# Mutating a minibinder against a Brumimicrobium salinarum protein

The target was the secretion system C-terminal sorting domain-containing protein from Brumimicrobium salinarum, or possibly one domain of it.

Target sequence: MYPNPTNGNVAVNISLNEEVNGQLYITDMNGRVLKTAFDNQILRAGDSRHQLATESLSKGIYLVHLIVGGERHVKRLVKQ

Starting binder: DNLSARERRYMRVLSKVSRKKFIKFAEKHGFDKKDLKPLNKLSKDEYAYRAMIYLVAIANEGIPEFDYSPEIREKSSKKVMRLLKELLQ

Every structure and effect described here comes from a computer prediction of the interface, not a measurement.

## Y49E/R50L

Both mutations sat in the binder's fourth helix, where Y49 hydrogen-bonded to target R72, and R50 lay against target N30 and bonded to its backbone. Put simply, the variant was predicted to stick about as tightly as before.

E49 had no steady partner, and L50 touched target N30 without the hydrogen bond, suggesting that neither bond was essential. The starting design remained the template.

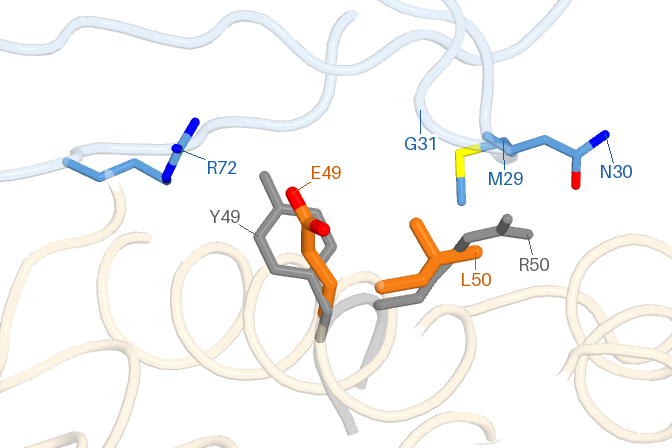
Y49E/R50L, with old side chains in gray, new ones in orange, and target M29, N30, G31 and R72 in blue. Each close-up shows one of several predicted models, with close polar atoms joined by dashes; a bond that most other predictions lack is treated as absent in the text.

## R50Q/Y68M

This variant replaced binder R50, the partner of target N30, and loop residue Y68, which contacted target L16, V68 and H73 and paired backbones with S15. For predicted binding, the combination was roughly neutral.

Q50 hydrogen-bonded to the backbone of target M29. M68 preserved the tyrosine's packing and backbone pairing, so an aromatic ring seemed unnecessary there. Neither mutation was kept.

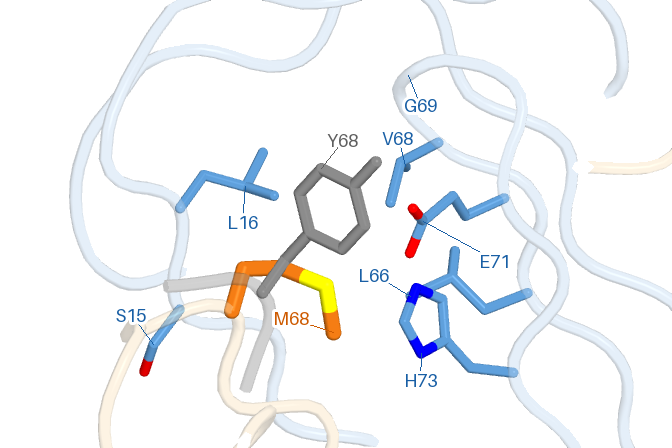
Y68M among target residues including S15, L16, V68 and H73.

## I63P/Y68I

These positions flanked the binder's short strand. I63 made a backbone hydrogen bond to target K75, while Y68 rested on target L16, V68 and H73. What followed was an enhancement of predicted binding, and the variant became the template.

P63 made no steady contact. I68 packed against target L66 and H73 and paired backbones with both N13 and S15. Isoleucine favors extended backbones and proline restricts loop motion, so either could have helped align the strand with the target's, but they were not tested separately.

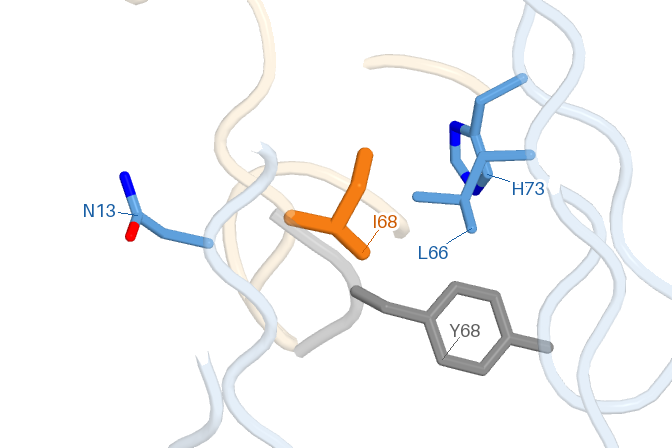
Y68I near target N13, L66 and H73, with the old binder laid onto the new pose.

## R50Y/F66L

Binder R50 hydrogen-bonded to target N30. F66, in the binder's strand, nestled among target V10, V12, V64 and K75 and paired backbones with N13. The modelled interaction suffered greatly, and the template stood.

Y50 still touched target N30. The binder's new L66 kept the backbone pairing and reached target L66, but lost V10 and V64. Leucine may have filled this hydrophobic patch less well than phenylalanine, although R50Y could share the blame.

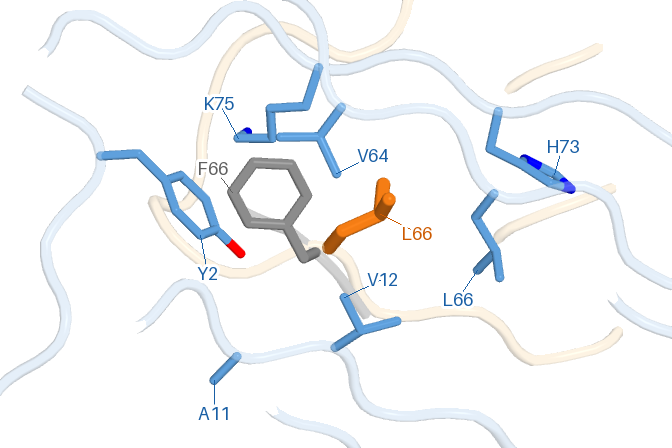
F66L among target residues including V12, V64, L66 and K75.

## P70T

P70, in the binder's fifth helix, only grazed target S15 and N17. The short version for P70T: binding was predicted to be worse.

T70 gained a hydrogen bond to target N17, while binder D67 lost one to target N13. That exchange does not clearly explain the decline; perhaps proline's rigidity helped position the preceding loop. The template kept P70.

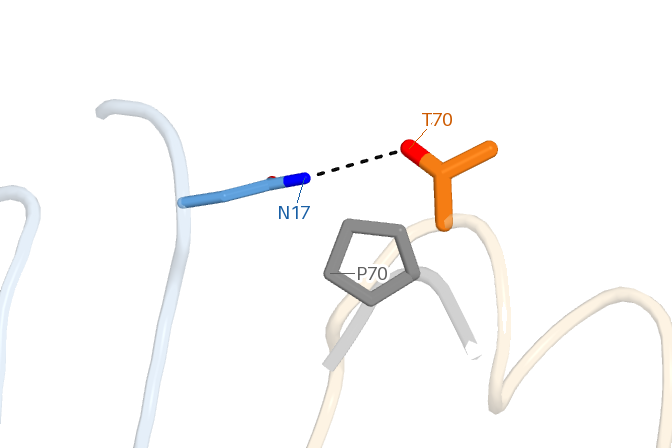
P70T beside target N17, with the old binder laid onto the new pose.

## F31D/S76Y

Binder loop residue F31 leaned on target M29 and R76, and S76, in the fifth helix, brushed target H73. The model suggested that this pair left affinity about where it was.

D31 formed a salt bridge with target R76, and Y76 found no lasting partner. The charge pair may have compensated for the lost aromatic packing. The template was unchanged.

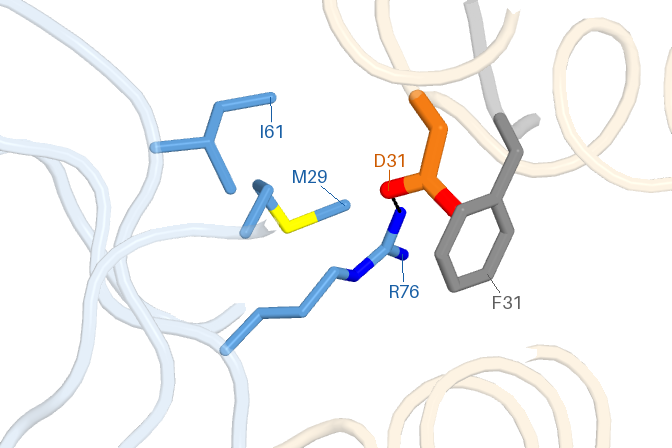
F31D beside target M29, I61 and R76.

## F31G/I53L

Binder F31 contacted target M29 and R76, while I53, in the fourth helix, sat against target H65, R72 and V74. Put simply, the variant was predicted to stick less tightly.

The pose shifted, and both new residues only skimmed the target. Glycine offers nothing in place of the ring, and leucine branches differently from isoleucine, so either could have loosened the fit. Both were discarded.

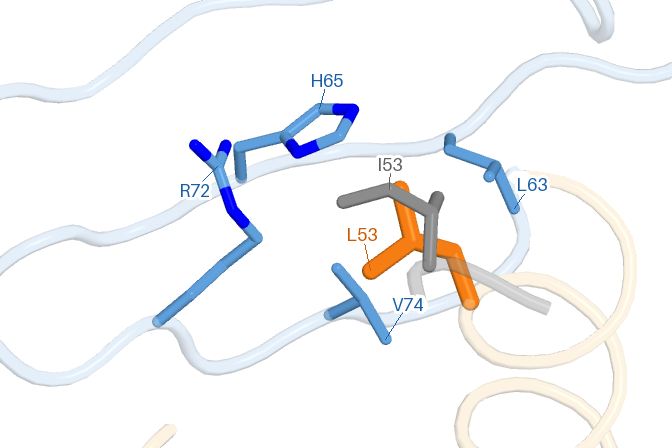
I53L beside target L63, H65, R72 and V74.

## P64L

P64, in the loop leading into the binder's strand, made a backbone hydrogen bond to target K75. For predicted binding, P64L was beneficial, and it joined the template.

In a shifted pose, L64 packed against target N4, V10, V12, V64 and K75, while its backbone hydrogen-bonded to N4 and N13. Leucine probably helped by covering the valine-rich surface next to binder F66. Replacing proline also frees a backbone NH and allows new conformations, which may have contributed.

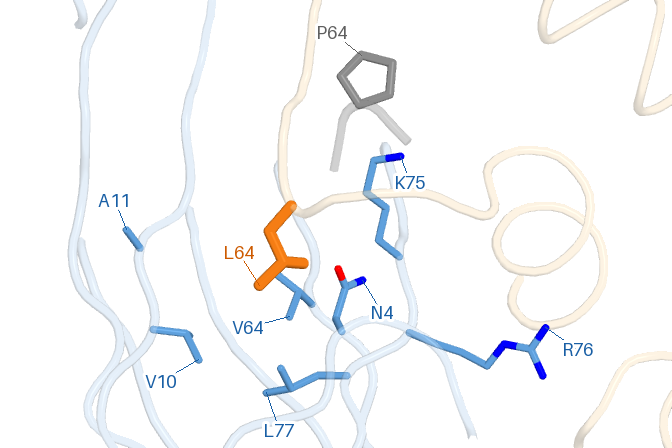
P64L near target residues including N4, V10, V64 and K75, with the old binder laid onto the new pose.

## D32P/L64E

Binder loop residue D32 lightly touched target I61, and L64 covered the target's valine patch. The computed consequence of changing both was impaired binding.

P32 packed against target I61, but E64 made only a backbone hydrogen bond to target K75. A charged side chain is costly to bury among valines, making L64E the likelier cause, though this pair alone could not establish that. The template stayed as it was.

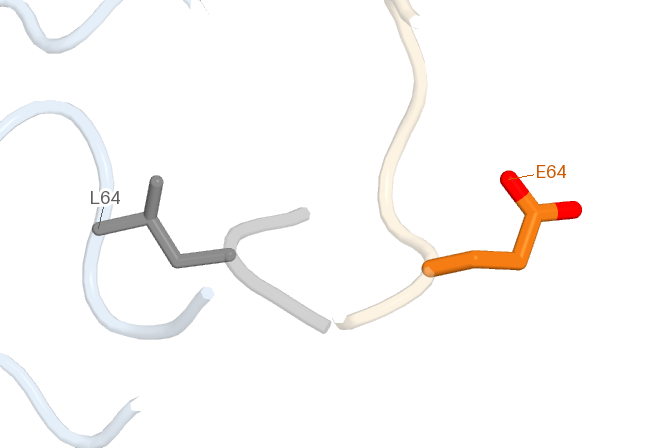
L64E, with the old binder laid onto the new pose and no target residue close enough to draw.

## K24A/S76E

Neither K24, in the binder's second helix, nor S76, in its fifth, had a steady contact with the target. The predicted interaction was essentially unaffected.

A24 remained without a partner and E76 just reached target H73, probably too lightly to matter. Neither was carried forward.

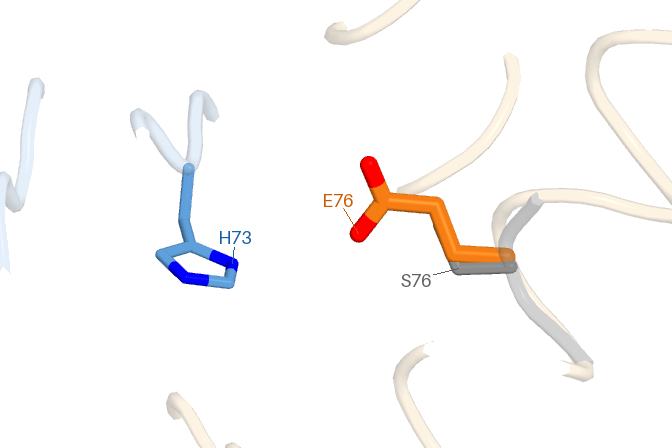
S76E beside target H73.

## D32K/Y54I

Binder D32 grazed target I61. Y54, in the fourth helix, packed against target M29 and L63 and hydrogen-bonded to the M29 backbone. In short, little change in binding was predicted.

K32 stayed peripheral, while I54 retained only the packing on target M29. New contacts elsewhere, including binder F31 against target L63, may have offset the losses. The template kept D32 and Y54.

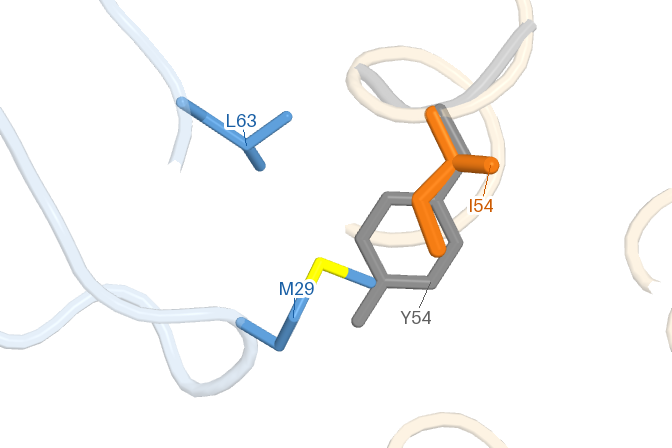
Y54I beside target M29 and L63.

## F31S/E61V

Both positions lay in binder loops. F31 rested on target M29, I61 and R76, while E61 touched target P3 and formed a salt bridge with R76. The model put the variant's affinity far below the template's.

S31 scarcely reached target R76, and V61 lay against target Y2 with no salt bridge. Stripping two partners from the same arginine plausibly explains the large drop, though each mutation's share is unknown. The variant was set aside.

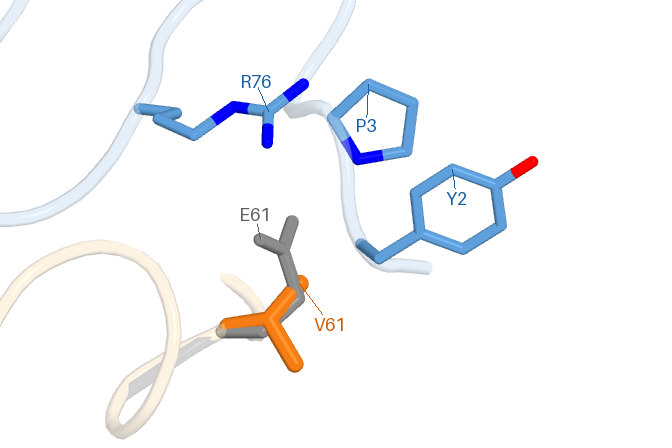
E61V beside target Y2, P3 and R76.

## G30S/F31E

Binder G30 made glancing contact with target I61 and R76, and its loop neighbor F31 packed against both, plus M29. Put simply, this variant was expected to stick much less tightly.

S30 only brushed target R76. Unlike the earlier aspartate, E31 formed no salt bridge, and binder Y54 and V56 lost target contacts too. Losing the ring without compensation may have unsettled this region, as might losing glycine's flexibility. Neither mutation was adopted.

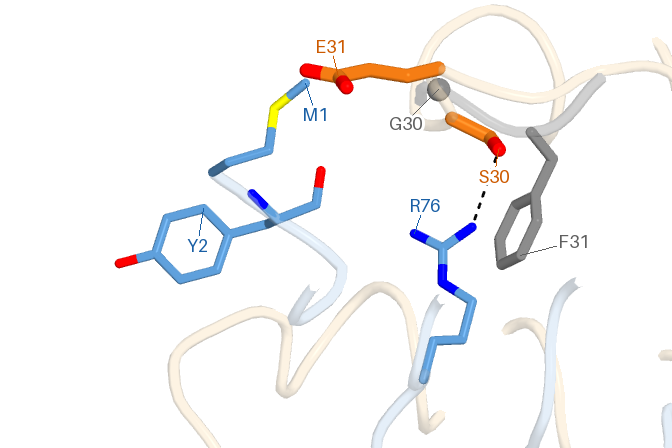
G30S/F31E near target M1, Y2 and R76, with the old binder laid onto the new pose.

## K24A

Here binder K24, which had no lasting target contact, was mutated alone. For modelled binding, K24A was about neutral.

Alanine made no steady contact either and suits helices, so the interface probably felt little difference. The template retained K24.

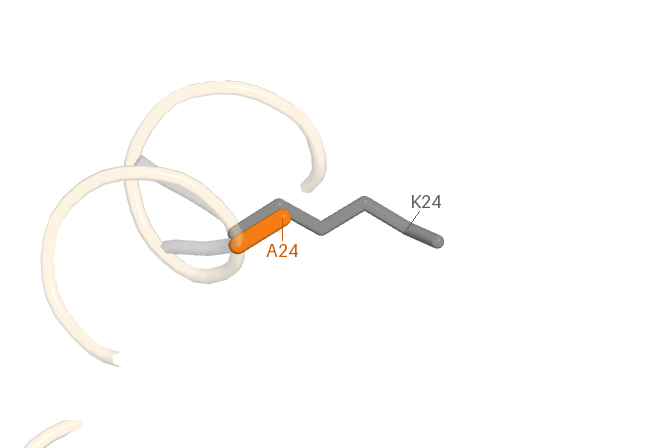
K24A, with no target residue close enough to draw.

## L64E

This variant changed only binder L64, which packed against target N4, V10, V12, V64 and K75. What followed was an impairment of predicted binding.

E64 again lost that packing and the backbone pairing with target N13, and binder F66 lost its pairing with target S15. Glutamate was thus harmful in the model even without D32P, supporting the idea that this site prefers a hydrophobic side chain. Leucine stayed.

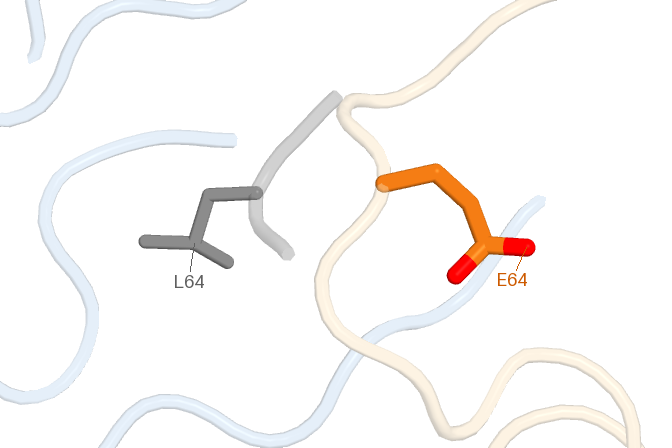
L64E, with the old binder overlaid on the new pose and no target residue near enough to show.

## S76E

Binder S76, in the fifth helix, had no steady partner on the target. With glutamate there, the computed interaction was largely unaffected.

E76 again only grazed target H73, consistent with a position on the fringe of the interface. The mutation was not kept.

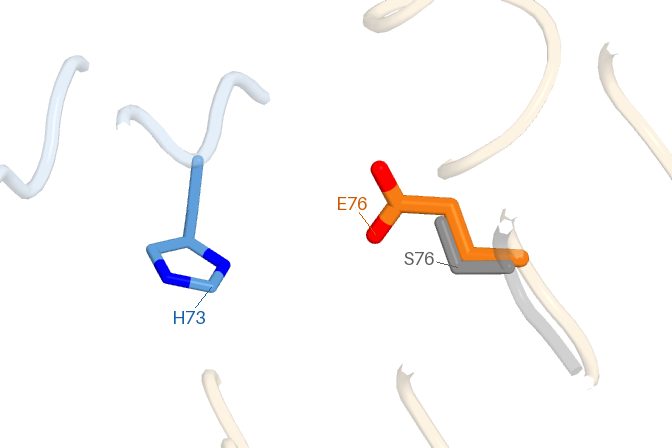
S76E next to target H73.

## The resulting design: I63P/P64L/Y68I

The best design carried I63P/P64L/Y68I. It was predicted to bind better than the starting binder, with a confidently modelled interface.

Final binder: DNLSARERRYMRVLSKVSRKKFIKFAEKHGFDKKDLKPLNKLSKDEYAYRAMIYLVAIANEGPLEFDISPEIREKSSKKVMRLLKELLQ

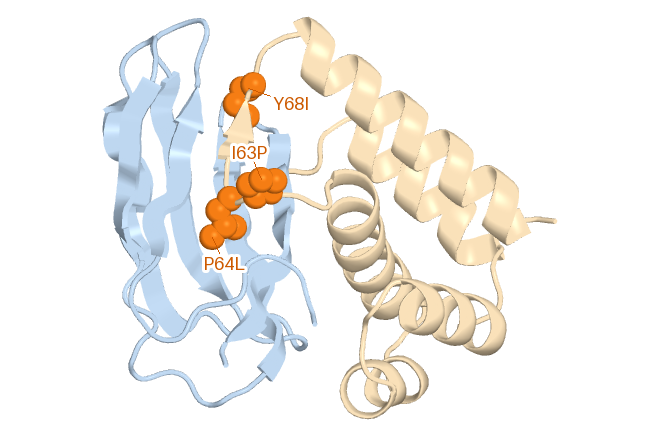
The final complex, with the target in pale blue, the binder in pale orange and the mutated side chains as orange spheres.

## What this target wants from a binder

The predictions favor an extended binder segment that pairs backbones with target N13 and S15 and lays hydrophobic side chains across the neighboring strands. That means leucine at binder position 64 over target V10, V12 and V64, and phenylalanine at 66 over target V12, V64 and L66. At binder position 68, tyrosine, methionine and isoleucine all reached target H73, with isoleucine favored in combination with I63P.

They also favor keeping partners around target R76 and M29: an aromatic ring at binder position 31, though a salt-bridging aspartate was tolerated in one pair, and an acidic residue at 61. Nearby, the binder's nonpolar I53, V56 and A57 covered target V74. The evidence for positions 31, 53, 61 and 66 came only from paired mutations, so those preferences are less certain.

The clearest binder changes to avoid are glutamate at 64 and threonine in place of P70, each of which weakened predicted binding alone. The largest losses came with variants that shrank F66 or removed F31 without a replacement contact. Binder positions 24 and 76 made little difference, and the hydrogen bonds from Y49, R50 and Y54 appeared dispensable in the variants tried.